# A minibinder for a Flammeovirgaceae STAS/SEC14 domain-containing protein

The starting design is a helical binder of 93 residues, set against a STAS/SEC14 domain-containing protein from Flammeovirgaceae. None of these binders has been made or assayed, so all structures and binding effects are predictions.

Target sequence: MEETFFKIEFIEELNLSHLTFQRKCTSDHFRLAYGQLVELFHSKGHNNHITDTSTMGVIGVVDQQWVKANVVPNMRKFADKTKKLNIALILGNDIFATFAAKNIARNFLDKQNIDIHYFAGEAEAFDWFKEERTLAA

Starting binder: SKKELEEEKEDIKRGFNSALDDVDNFYESLQSNGIKEFKEELKKHKQFKKKDQKIFLKALKLDKKDFKKVLIKLREEMLKNVEKLGVLEKVFN

Computed backbone of the complex, before any changes:
Amino acid sequence: MEETFFKIEFIEELNLSHLTFQRKCTSDHFRLAYGQLVELFHSKGHNNHITDTSTMGVIGVVDQQWVKANVVPNMRKFADKTKKLNIALILGNDIFATFAAKNIARNFLDKQNIDIHYFAGEAEAFDWFKEERTLAA
Amino acid sequence: SKKELEEEKEDIKRGFNSALDDVDNFYESLQSNGIKEFKEELKKHKQFKKKDQKIFLKALKLDKKDFKKVLIKLREEMLKNVEKLGVLEKVFN
């Protein structure tokens, strides 16, 4: 019995939420993951987020519209309003996952005060957040 | 190396199998507003040779059933191609 489809953790020293998909999600699991992420933003009021999309799989149009309507506004609303919302997406070698990630990211690109970057690996993304924190301090 | 070959095969399997498991959603996403972005990503992707890119782009014009059939066939051809390159590498190394 597989109980986890995603993992969310908070990294205090980087003020960062880290979402990883453990396998291809159903619509329900996808929405649960982003729902929990929004609640974490509400609880922490942080400004840095990383999603590893390398195993996420295809995300359908209905779920993409759901993210646009329910996740994007609330992430910006609950994030630290004194800072840019910095989002890193880890892209794998899977063109199908890359397409899904970039199609979702398009919903954020129309929002002011949000900065989205793509990385081939987790190490590069964490380096970016460490540099960003140093500059913002 | 043998490890790199198997990893490349697994990347191909994982990607195509994910899309094929939910091909209706994948197809609809492409048809509604995703074709341009997907074409750009396809051209950048190292695993897709120009021949494979052309097949994929032509498949975007097919109906859902025939699109699925092309994806299945493309997956198998790409896996065969990776295996052939592995054999040639062993012969010359």

The binder's first two helices cover a hydrophobic patch formed by the target's Val58, Ile95, Phe96 and Phe99. Binder residues Phe16, Ala19, Phe26, Leu30, Phe38 and Leu42 lie against it, joined by Phe48 from a loop and Phe56 from helix 3. At the rim, binder Ser29 hydrogen-bonds to target Gln64, while binder Glu37 and Glu41 form salt bridges with target Arg106 and Lys102, respectively.

Each round makes replacements in the best binder so far, called the working design, and is judged against it.

## Round 1: F26L and F56Y

Together, F26L and F56Y are predicted to weaken binding. Binder Phe26 spans target Val58, Phe96 and Phe99, and Phe56 also meets Phe96. Leucine may fill less of this patch, while tyrosine brings a hydroxyl into nonpolar surroundings. The variant has no reliable pose, and either replacement could be responsible.

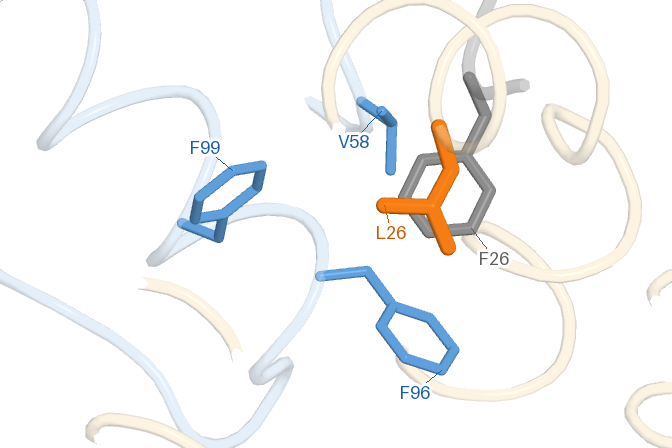
F26L beside target Val58, Phe96 and Phe99, with the old side chain gray, the new one orange and target residues blue. Here and below, any dashes link polar atoms that lie close in one sampled model; the discussion ignores those that don't recur across predictions.

## Round 2: S18Q and F56T

With S18Q and F56T, the model finds binding much less likely. Binder Ser18 rests against target Lys24, where glutamine would need more room. Threonine at 56 removes the ring that meets target Phe96. The pose becomes uncertain, and the two effects cannot be separated.

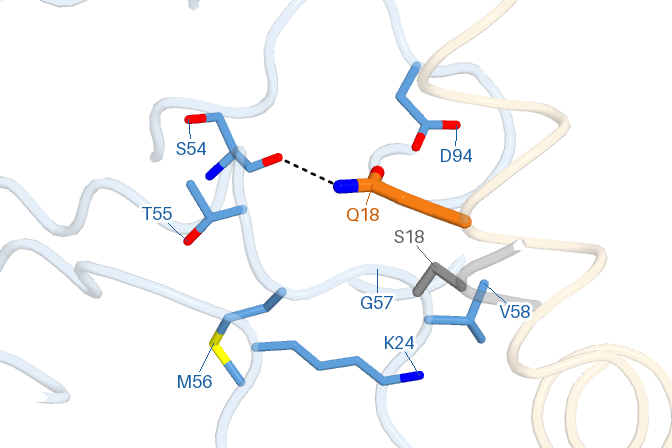
S18Q near target Lys24, Asp94 and the stretch from Ser54 to Val58.

## Round 3: E28L and F56L

E28L plus F56L lowers predicted affinity, and the model cannot place the binder confidently. Binder Glu28 only grazes target Val61, so it has little contact to lose. Leucine keeps position 56 hydrophobic but may not substitute for a flat ring beside target Phe96.

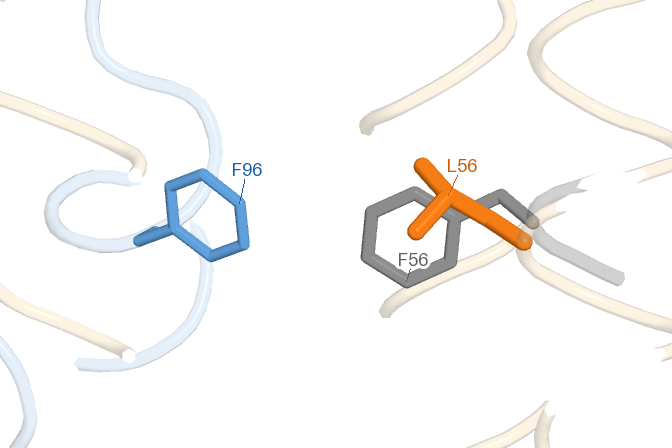
F56L beside target Phe96, with the variant laid onto the earlier design's pose.

## Round 4: S29T and E37S

The variant carrying S29T and E37S is less likely to bind, by the model, and has no dependable pose. Threonine keeps the hydroxyl that binder Ser29 offers target Gln64, but adds a branch. Serine at 37 lacks the charge for the salt bridge to target Arg106. Either could disturb the polar rim.

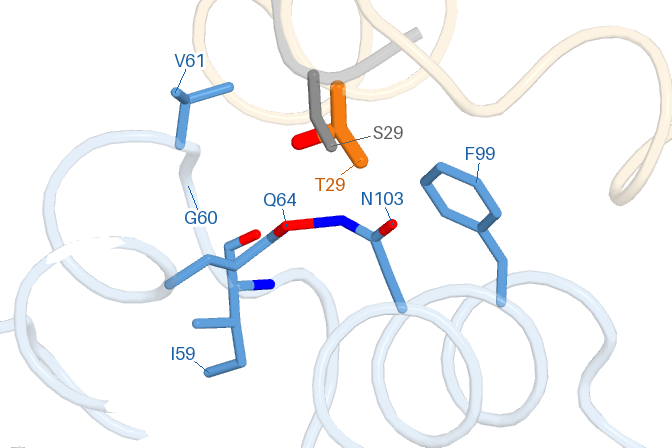
S29T near target Val61, Gln64, Phe99 and Asn103, superimposed on the earlier design's pose.

## Round 5: E41A and Q47L

E41A and Q47L jointly weaken predicted binding and leave the pose unresolved. Binder Glu41 lies along target Ile95 and Thr98 and pairs with Lys102, whereas Gln47 just brushes target Asn93. Losing the glutamate's reach and charge is the likelier cause, though it is not isolated.

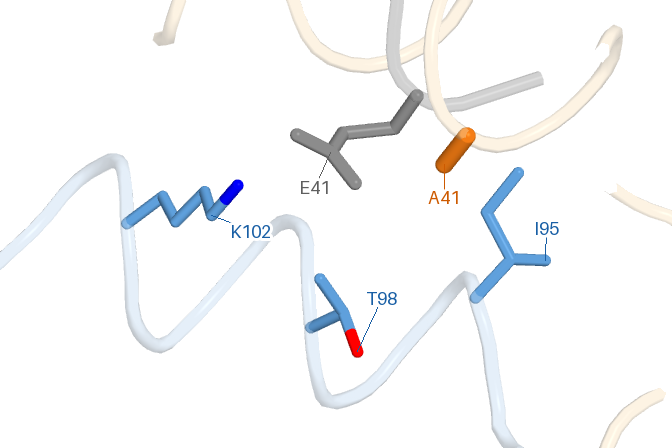
E41A with target Ile95, Thr98 and Lys102, overlaid on the earlier design's pose.

## Round 6: D11R and F48G

Introducing D11R and F48G sharply reduces the modelled likelihood of binding. Arginine reverses the charge of binder Asp11, which is marginally in contact with target Asn93. Glycine removes the ring covering target Ile95 and may loosen the binder's loop. No trustworthy pose emerges, and the starting binder remains the working design.

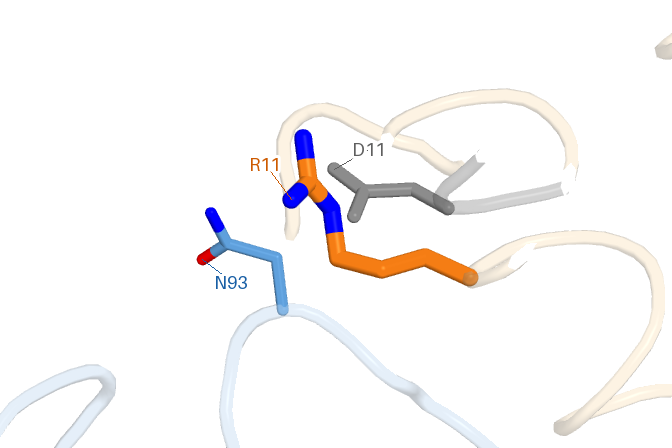
D11R next to target Asn93.

## Round 7: E7K and Q47Y

E7K and Q47Y are predicted to strengthen binding, and both enter the working design. Binder Lys7 lightly touches target Asn93, where Glu7 made no steady contact, while Tyr47 gives up the faint contact Gln47 had there. These small changes do not explain the gain.

Elsewhere, binder Asn33 now hydrogen-bonds to target Gln64 and meets Asn103, and binder Glu37 reaches target Phe99. In exchange, binder His45 loses its hydrogen bond to the target's Asn93 backbone, Glu41 its close packing with target Lys102, and Phe56 its contact with target Phe96. The pair may act indirectly, by adjusting how the binder sits.

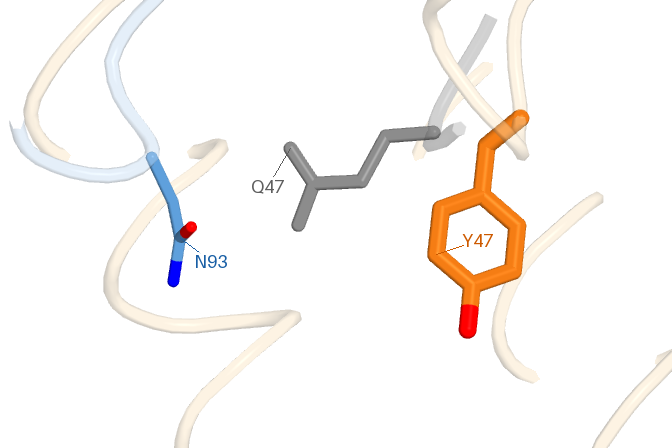
Q47Y near target Asn93.

## Round 8: H45Q

H45Q makes binding more likely, by the model, and is carried forward. Both histidine and glutamine lie against target Ile95, so the contacts leave the improvement unexplained. A flexible side chain may simply fit this binder loop more comfortably than a ring.

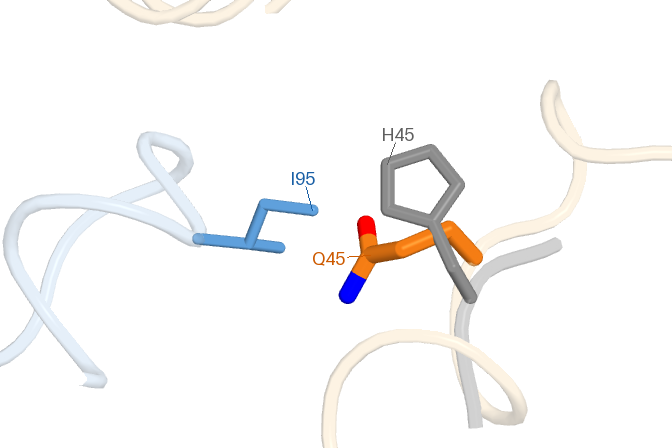
H45Q beside target Ile95.

## Round 9: F48Y

F48Y causes a large drop in predicted affinity. Binder Phe48 sits firmly against target Ile95, but tyrosine scarcely reaches it. Other contacts rearrange, and binder Ser29 loses a hydrogen bond to target Asn103. Since only a hydroxyl is added, this position probably needs a fully nonpolar ring.

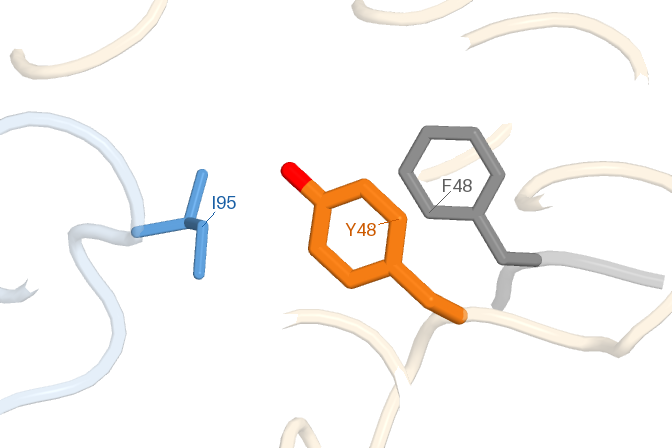
F48Y beside target Ile95.

## Round 10: R14M and S29R

Binding is predicted to be far weaker with R14M and S29R, and no settled pose is found. Binder Arg14 only skims target Thr55, but Ser29 hydrogen-bonds to target Gln64 and Asn103. Arginine may be too bulky for the serine's place, although the methionine could also contribute.

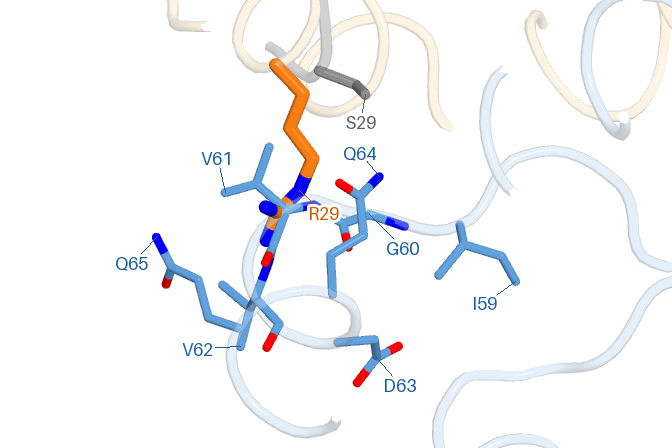
S29R near target Ile59 through Gln65, with the variant placed on the earlier design's pose.

## Round 11: F56L

On its own, F56L greatly weakens predicted binding. Neither Phe56 in the working design nor the new leucine steadily touches the target, yet binder Asp11 loses a hydrogen bond to target Asn93. The ring may support the binder's own fold, which would also fit the earlier losses involving leucine, tyrosine and threonine here.

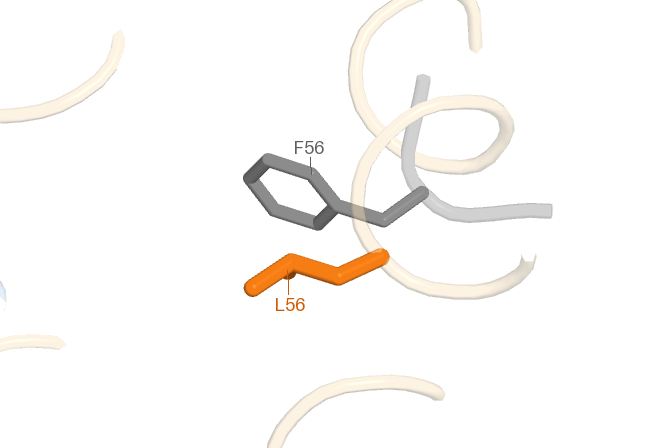
F56L, with no target residue close enough to be drawn.

## Round 12: S18M and A19I

The model rates a binder with S18M and A19I as much less likely to bind. Met18 keeps the contact with target Lys24 and adds Thr55 and Gly57, while Ile19 keeps target Phe96 and adds Val58. However, binder Asp22 and Phe26 both lose target Val58, and binder Asp11 loses its hydrogen bond to target Asn93. The added bulk seems to displace better contacts.

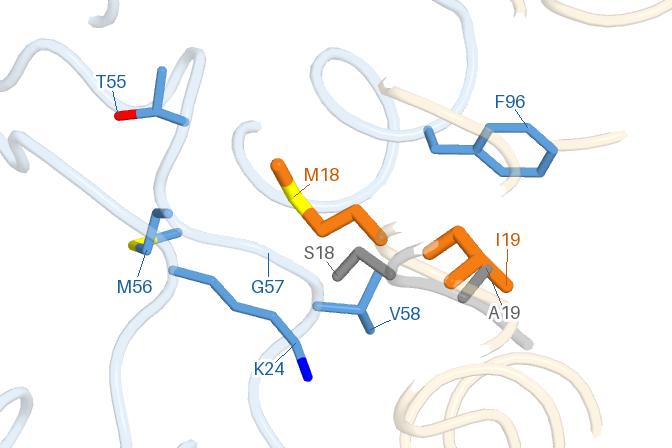
S18M and A19I among target Lys24, Thr55 through Val58, and Phe96.

## Round 13: N33K

N33K is expected to weaken binding severely, and the pose becomes unreliable. Binder Asn33 hydrogen-bonds to target Gln64 and nestles against Asn103. Lysine is longer, cannot accept a hydrogen bond with its side chain, and may be repelled by the target's nearby Lys68 and Arg106.

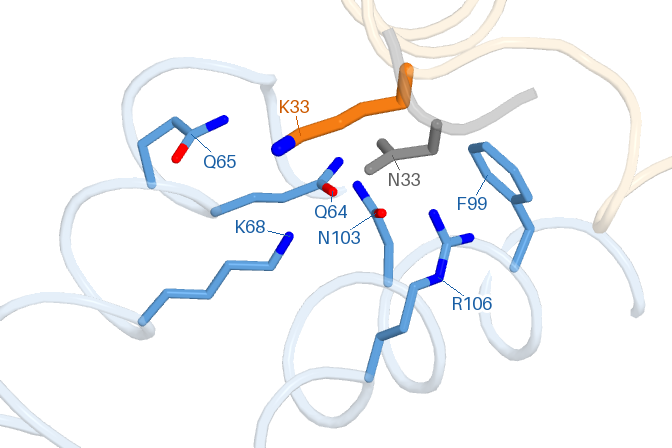
N33K near target Gln64, Lys68, Asn103 and Arg106.

## Round 14: N25D and E83D

N25D with E83D leaves predicted binding essentially unchanged, and neither is kept. Aspartate at binder position 25 lies against target Gly60, as the similarly shaped asparagine does. Position 83, in helix 4, has no steady target contact with either side chain. Gains and losses elsewhere appear to cancel.

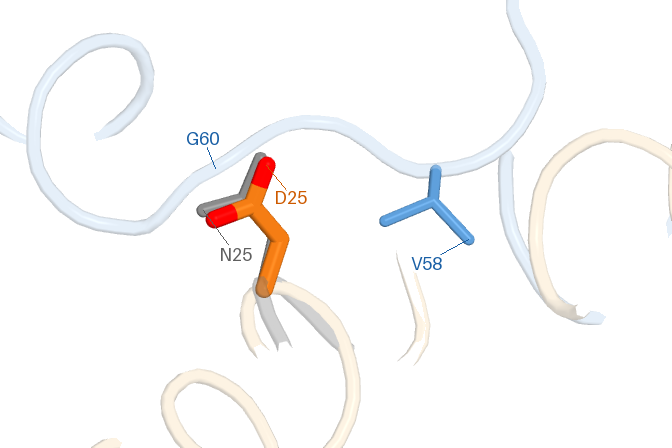
N25D beside target Val58 and Gly60.

## Round 15: G34Y and F38G

Predicted binding falls steeply with G34Y and F38G, and the model offers no secure pose. Binder Phe38 bridges target Ile95, Phe96 and Phe99, so glycine probably leaves a cavity and destabilizes helix 2. Tyrosine may also strain the loop at binder Gly34, which lies at the fringe of target Phe99.

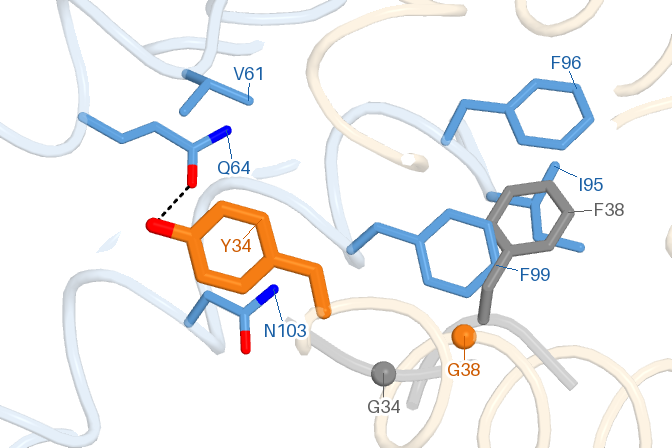
G34Y and F38G near target Gln64, Ile95, Phe96 and Phe99.

## Round 16: S18N and N25D

Combining S18N with N25D is predicted to strengthen binding, and both join the working design. Position 18 still meets target Lys24, and position 25 still meets target Gly60, so the contacts show no clear cause. The neutral result of round 14 hints that Asn18 matters, perhaps as a compact polar neighbor for the lysine, but it is never tried alone.

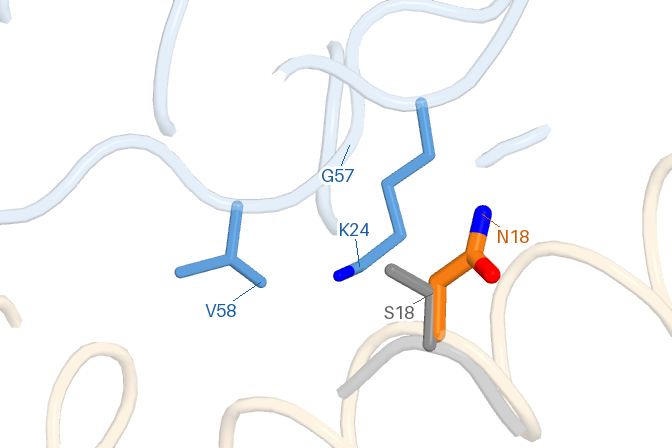
S18N near target Lys24, Gly57 and Val58.

## Round 17: F26P and E41T

F26P and E41T make binding far less likely, by the model. Pro26 retains target Val58 and Phe96 but loses Phe99, and proline probably distorts helix 1. Thr41 keeps only target Thr98, giving up Ile95 and the Lys102 salt bridge. The pose shifts, and binder Asp22 loses its salt bridge to target Lys24.

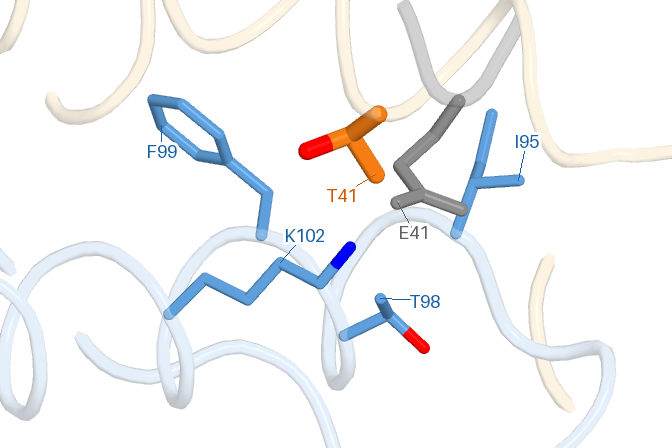
E41T with target Ile95, Thr98, Phe99 and Lys102.

## The resulting design

The best design comes from round 16 and carries E7K, S18N, N25D, H45Q and Q47Y. The model places it confidently and finds it far more likely to bind than the starting binder.

Final binder: SKKELEKEKEDIKRGFNNALDDVDDFYESLQSNGIKEFKEELKKQKYFKKKDQKIFLKALKLDKKDFKKVLIKLREEMLKNVEKLGVLEKVFN

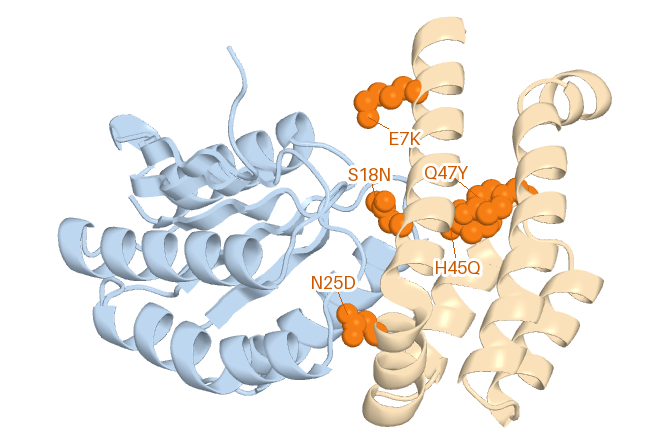
The final complex, with the target pale blue, the binder pale orange and side chains that differ from the start as orange spheres.

## What this target wants

The predictions favor an aromatic cover over target Val58, Ile95, Phe96 and Phe99, centered on binder Phe26 and Phe38 and flanked by Phe16, Ala19 and Leu30. They also favor phenylalanine at binder positions 48 and 56, although neither is a steady contact in the final model.

Around this core, they favor compact polar side chains: binder Ser29 and Asn33 for target Gln64 and Asn103, Asp11 for target Asn93, and Asn18 beside target Lys24. Acidic groups face the target's lysines, with binder Asp22 at Lys24 and binder Glu37 and Glu41 at Lys102. Glutamine is preferred to histidine at binder position 45.

The clearest things to avoid, each shown by a single replacement, are lysine at 33, tyrosine at 48 and leucine at 56. Paired replacements also argue against extra bulk at 18, 19 and 29, shortening the glutamates at 37 and 41, and putting glycine or proline in place of the core rings.